The target is the RNase III domain of ribonuclease 3 from Mycoplasmopsis synoviae.

Target sequence: LKAFLQKNNIEYKNIDLFIEATTHKTYSKVNKNSKDYERLEFLGDSLVGFLISDYCVREFSSLEPGELSRLRSKLVDKLALFKIAQKLKVEQIIKTGPKKARNEVLSSSNVLSDVVEALIAAIYLDQG

Starting minibinder sequence: MKTPEEVIEELEKEGGIKFIPNPKYSVILEALIYYLIANAYIGDFDATPEEVIRAYEEYLKKQ

All structures and outcomes here are computed predictions, and none is a measurement of binding.

## Round 1: P49L

Binder P49, in helix 3, rests against target L88. What happens when it becomes leucine?

Predicted binding is stronger, and the P49L variant becomes the incumbent, the design on which further swaps are made. L49 keeps target L88 and adds N8, probably because leucine reaches farther than proline. Elsewhere, binder L32 meets target I120, binder Y35 meets target L88, and binder E57 hydrogen-bonds to target N9.

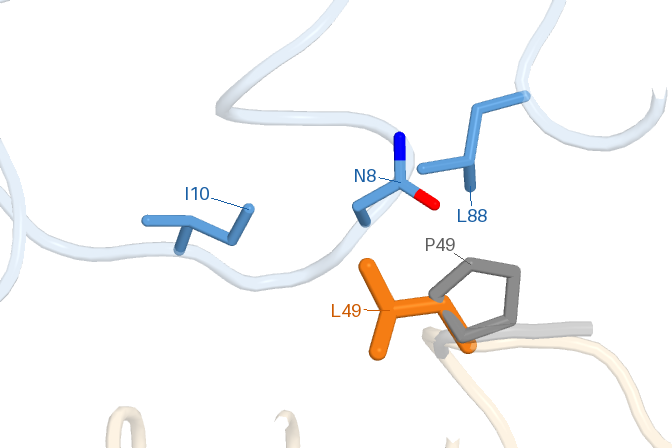
P49L is shown with the old side chain in gray, the new one in orange, and target N8, I10 and L88 in blue. Dashes in these pictures mark polar contacts in a single prediction; the text counts only contacts that most of the models share.

## Round 2: L32Q/I37L

In binder helix 2, L32 touches target I120 and I37 touches target Y55. How do glutamine and leucine fare in their places?

The pair is inferior by the score and is dropped. Q32 shifts to target I123, L37 contacts target Y55 and L75, and binder Y41 gains contacts with target L71, K74 and L75. A polar amide among hydrophobic residues may outweigh those gains, though neither swap is tested alone.

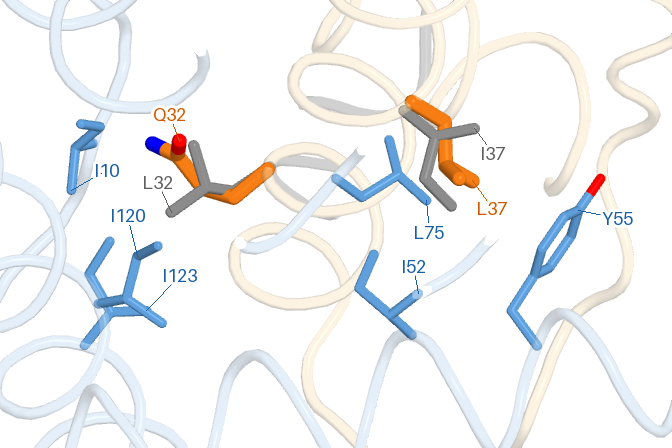
L32Q/I37L is shown with target Y55, L75, I120 and I123.

## Round 3: I28F

Binder I28, in helix 2, lies against target I10 and I123. What does an aromatic ring do here?

Predicted binding is far weaker, so I28 stays. The variant cannot be placed reliably on the target, leaving no new contacts to read. Phenylalanine may be too bulky or rigid for the space isoleucine fills.

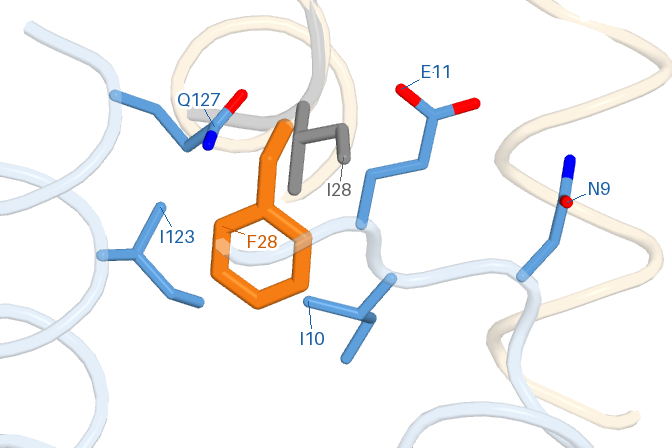
The I28F variant is laid onto the incumbent's pose, beside target I10, E11 and I123.

## Round 4: L29V/E50R

Binder L29, in helix 2, contacts target L51, I123 and Y124, while binder E50, in helix 3, meets target N8. What follows from shortening the first and reversing the charge of the second?

By the score this variant is far inferior, and the incumbent stands. No trustworthy bound arrangement emerges. Valine may fail to span the hydrophobic patch, but the arginine could also be responsible.

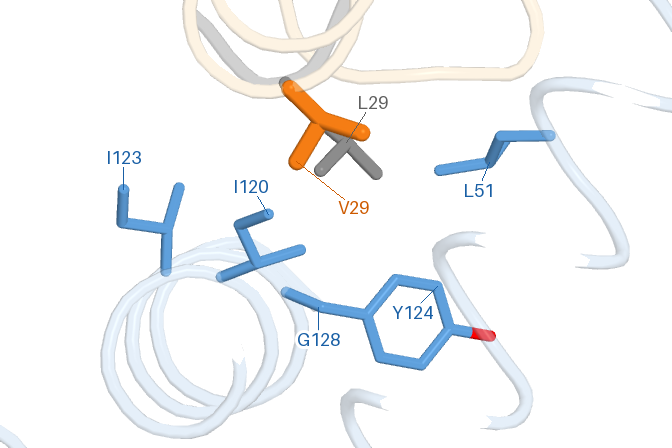
L29V is shown among target L51, I120, I123 and Y124.

## Round 5: L36I/Y41K

Along binder helix 2, L36 leans on target I84, and Y41 only grazes target L71 and L75. How does the design respond to isoleucine and lysine?

It is superior by the score, and both swaps are carried forward. I36 retains target I84 and K41 settles against target L75, although binder Y25 loses its hydrogen bond to target D54. Lysine's flexible carbon chain may fit this surface more easily than a ring, but the credit cannot be divided between the swaps.

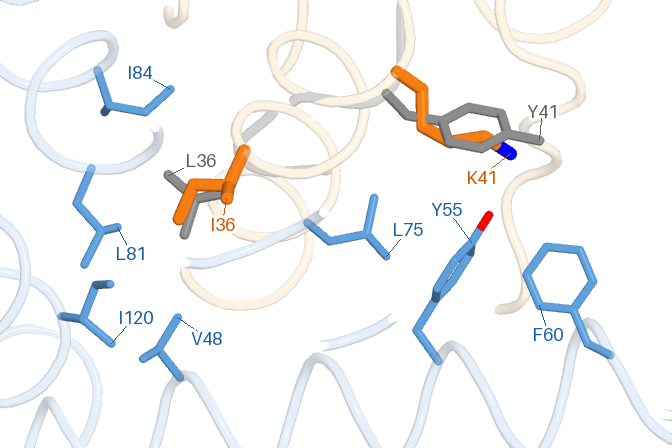
L36I/Y41K is shown with target L75, L81 and I84.

## Round 6: Y25D/L29N

Binder Y25, in the loop before helix 2, covers target F50 and L51. Binder L29 sits against target L51, I123 and Y124. What if they become aspartate and asparagine?

Predicted binding becomes much weaker, and neither swap is kept. The binder's position on the target is now uncertain. Both swaps offer small polar groups to a largely hydrophobic surface, a likely cause, although their shares are unknown.

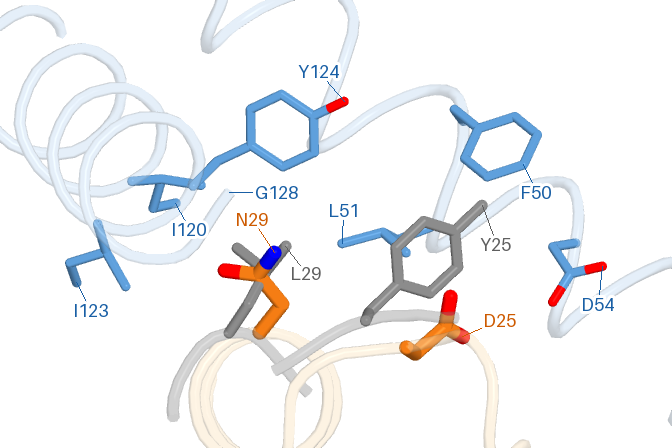
Y25D/L29N is shown with target F50, L51, I123 and Y124.

## Round 7: Y25M/I42L

Binder Y25 touches target F50 and L51, whereas binder I42, in a loop, has no lasting contact with the target. Where do methionine and leucine leave the design?

They leave it inferior by the score, so the incumbent remains. M25 holds target L51 but loses F50, and L42 still has no steady partner. Binder S26 loses its hydrogen bonds to target G128, and binder E30 comes near the like-charged target D54, though binder L29 gains target I120. The tyrosine ring may help position its loop as well as cover the target.

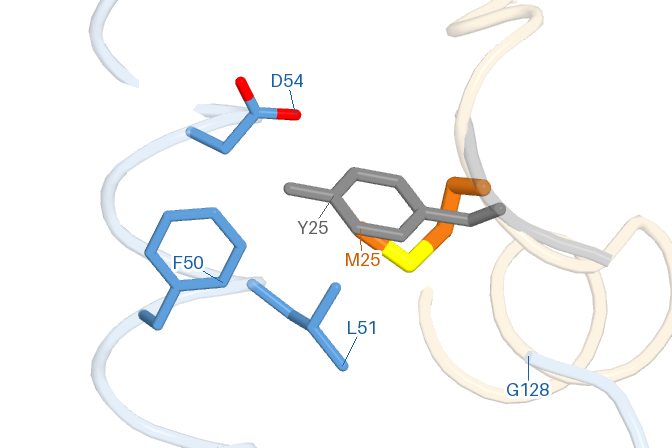
Y25M is shown beside target F50, L51, D54 and G128.

## Round 8: F45I/L49D

The backbone of binder loop residue F45 hydrogen-bonds to target K87, and binder L49 contacts target N8 and L88. What comes of isoleucine at 45 and aspartate at 49?

The result is far inferior by the score and is set aside. The modelled complex is too uncertain to interpret. A charge against target L88 is plausibly costly, and losing the ring at 45 might also disturb the loop.

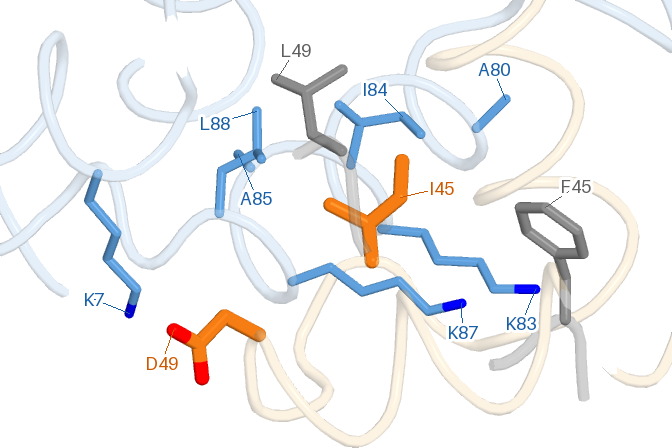
The F45I/L49D variant is overlaid on the incumbent's pose, with target I84, K87 and L88.

## Round 9: L32F/K41T

Binder L32 now only brushes target I120 and I123, while binder K41 rests on target L75. How does a larger residue at 32 combine with a smaller one at 41?

Together they give stronger predicted binding and enter the incumbent. F32 contacts target L88, V116, I120 and I123. T41 makes only glancing contact with target L75, and binder I20 loses its backbone hydrogen bond to target R58. The ring probably fills a hydrophobic hollow that leucine leaves partly empty, though no variant isolates its effect.

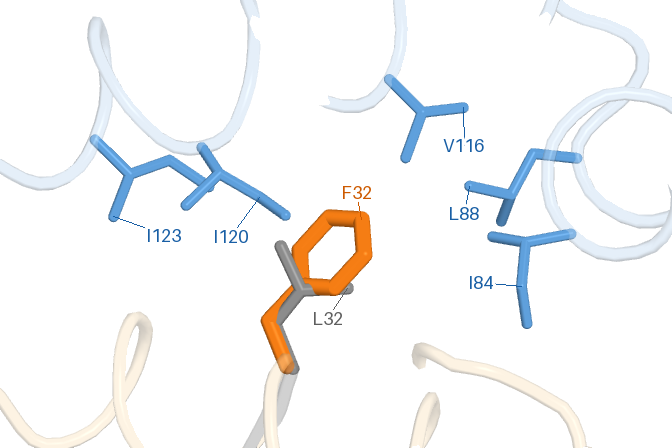
L32F is shown among target L88, V116, I120 and I123.

## Round 10: Y35R

Binder Y35, in helix 2, lies across target I84 and L88. How does arginine compare?

With arginine, predicted binding is far weaker, and Y35 is retained. The prediction yields no dependable placement. Arginine probably covers these hydrophobic residues poorly, and its charge may be repelled by nearby target K87.

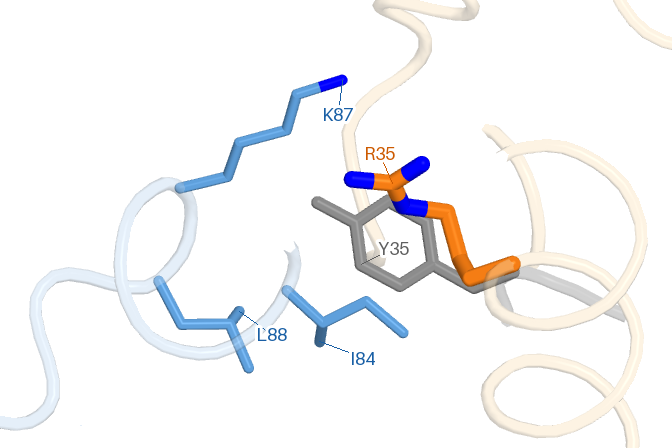
Y35R is shown with target I84, K87 and L88.

## Round 11: N22D

Binder loop residue N22 hydrogen-bonds to target D54. What is the effect of turning its amide into an acid?

The two designs are about level by the score, so N22 stays. D22 replaces the hydrogen bond with a close approach of like charges. That looks unfavorable, and the contacts do not explain why it matters so little.

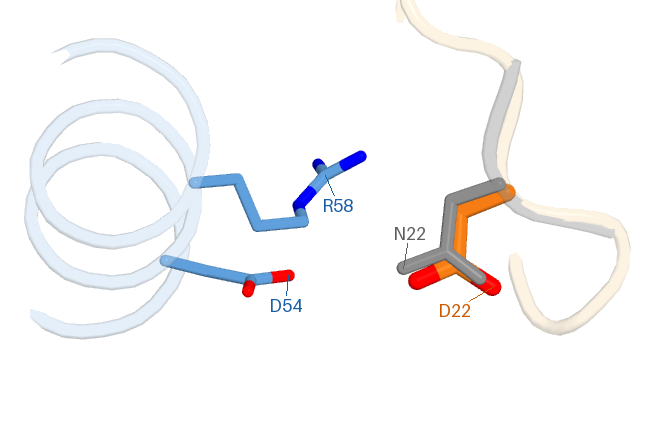
N22D is shown beside target D54 and R58.

## Round 12: I17E/L29E

Binder loop residue I17 skims target Y55, and binder L29 contacts target L51, I123 and Y124. What does glutamate do at both positions?

The variant is far inferior by the score and is discarded. It has no reliably predicted binding mode. Burying a charge at 29 is the likelier problem, given how little I17 touches, but either swap could contribute.

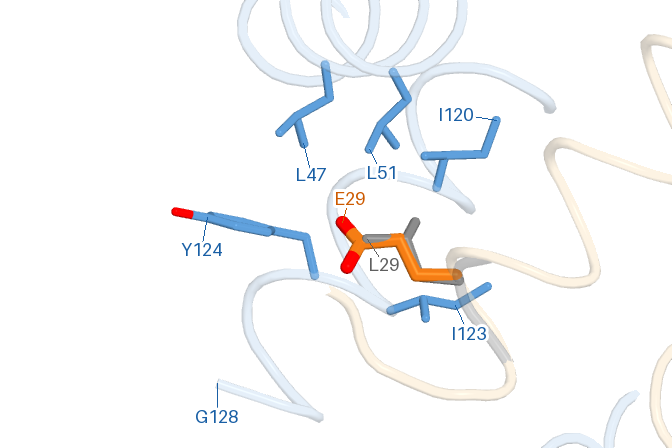
L29E is shown among target L47, L51, I123 and Y124.

## Round 13: L29I/E50D

Binder L29 still meets target L51, I123 and Y124, and binder E50 meets target N8. What changes with an isomer of leucine and a shorter acid?

Predicted binding is essentially unchanged, and the incumbent holds. I29 trades target L51 for I120 while keeping I123 and Y124. D50 still touches target N8, and binder I20 regains its backbone hydrogen bond to target R58. Position 29 seems to tolerate a new shape when size and hydrophobicity are preserved.

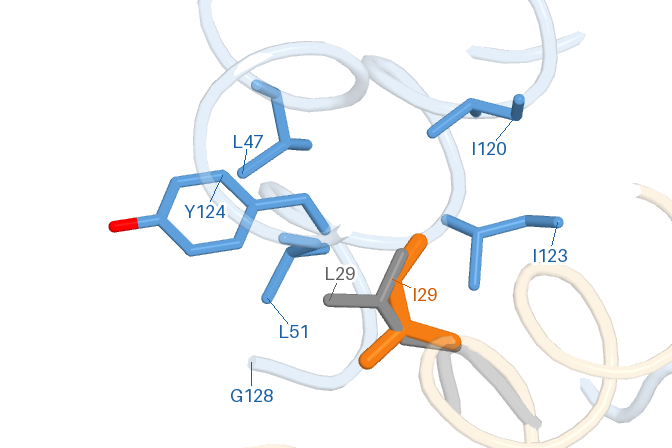
L29I is shown with target L51, I120, I123 and Y124.

## Round 14: S26Q

Binder loop residue S26 touches target Q127 and G128, hydrogen-bonding to the latter's backbone through both its own backbone and its side chain. How does glutamine perform?

It is far inferior by the score, so serine remains. Q26 touches target Y124 and Q127 and hydrogen-bonds to the Y124 backbone, but the bonds to target G128 disappear, and binder L29 loses target I123. The longer side chain probably prevents the close backbone approach that serine allows.

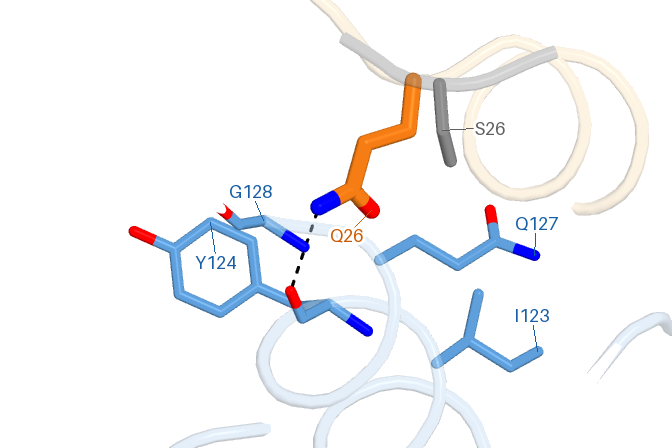
S26Q is shown beside target I123, Y124, Q127 and G128.

## Round 15: Y34I

Binder Y34, in helix 2, sits against target Y55. Does exchanging its ring for isoleucine matter?

Predicted binding stays about the same, and the swap is not adopted. I34 still contacts target Y55. Binder K18 and I20 also gain contacts with that tyrosine, and the I20 backbone hydrogen-bonds to target R58. A nonaromatic hydrophobic side chain appears sufficient here.

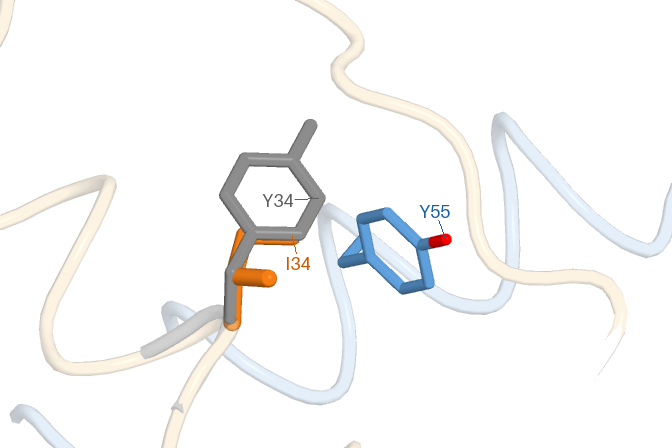
Y34I is shown with target Y55.

## Round 16: E30M

Binder E30, in helix 2, has no consistent partner on the target. What does methionine do in its place?

E30M is superior by the score and joins the incumbent. M30 reaches target L51, although binder E57 loses its hydrogen bond to target N9. The gain probably comes from added hydrophobic contact, perhaps helped by removing a negative charge from the vicinity of target D54.

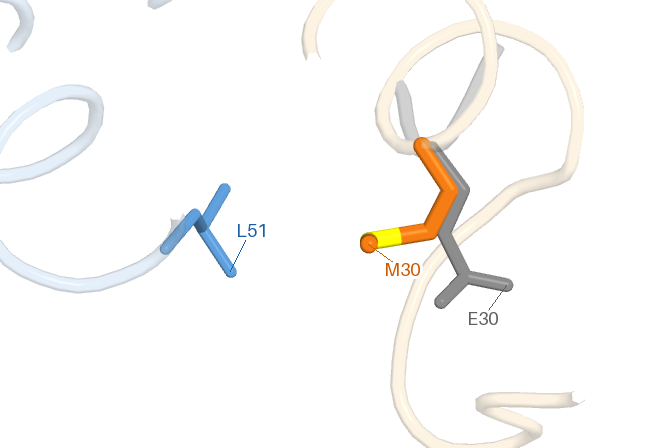
E30M is shown next to target L51.

## Round 17: K18M/Y25L

Binder loop residue K18 lightly touches target Y55 and E59, while binder Y25 now contacts target F50, L51, Y124 and G128. How do methionine and leucine compare with them?

Predicted binding is much weaker, and the incumbent is kept. M18 remains marginal, and L25 retains only target L51. Binder S26 stops packing against target G128, though binder I20 and I36 pick up target Y55 and I84, respectively. Loss of the broad ring is the likely cause, in line with rounds 6 and 7, but position 25 is never changed alone.

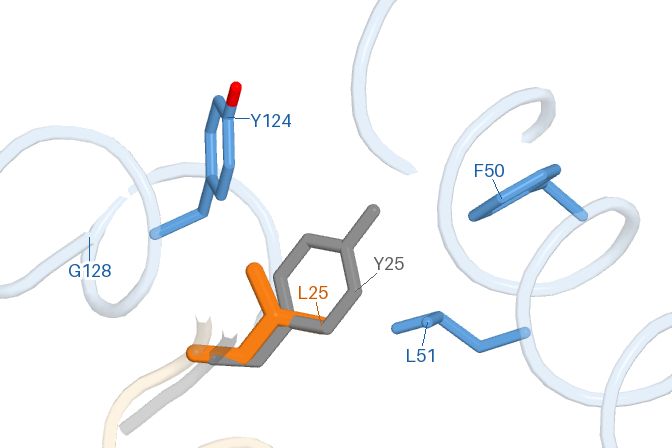
Y25L is shown with target F50, L51, Y124 and G128.

## The resulting design

The best design carries E30M/L32F/L36I/Y41T/P49L. It is far superior to the start by the score, and its interface is predicted with confidence.

Final sequence: MKTPEEVIEELEKEGGIKFIPNPKYSVILMAFIYYIIANATIGDFDATLEEVIRAYEEYLKKQ

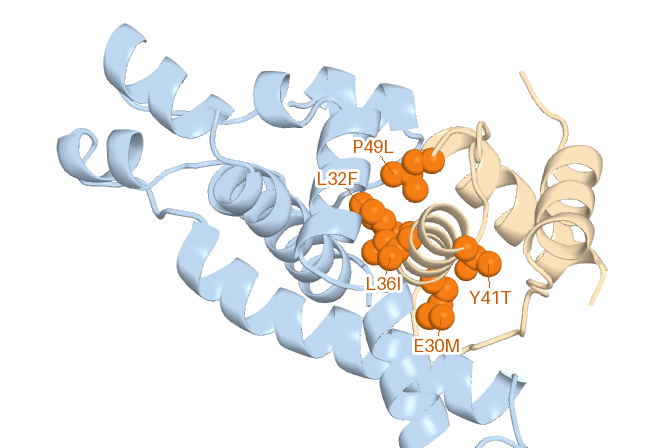
The whole final complex is shown with the target in pale blue, the binder in pale orange, and side chains that differ from the start as orange spheres.

The predictions favor a broad hydrophobic face on binder helix 2. This means isoleucine at 28, leucine or isoleucine at 29, methionine at 30 against target L51, and probably phenylalanine at 32 among target L88, V116, I120 and I123. Binder I33, I37 and A40 extend the face, Y35 covers target I84 and L88, and position 34 accepts tyrosine or isoleucine. Outside this helix, the favored binder residues are tyrosine at 25, over target F50 and L51, and leucine at 49, against target N8 and L88.

Polar contacts border that face. The small binder S26 bonds to the backbone of target G128, while binder N39 and the F45 backbone bond to target K87.

In the binder, the predictions argue against phenylalanine at 28, glutamine at 26 and arginine at 35. Less certainly, because the evidence comes from paired swaps, they also disfavor removing the ring at 25, shortening 29, and placing polar or charged side chains at 29, 32 or 49.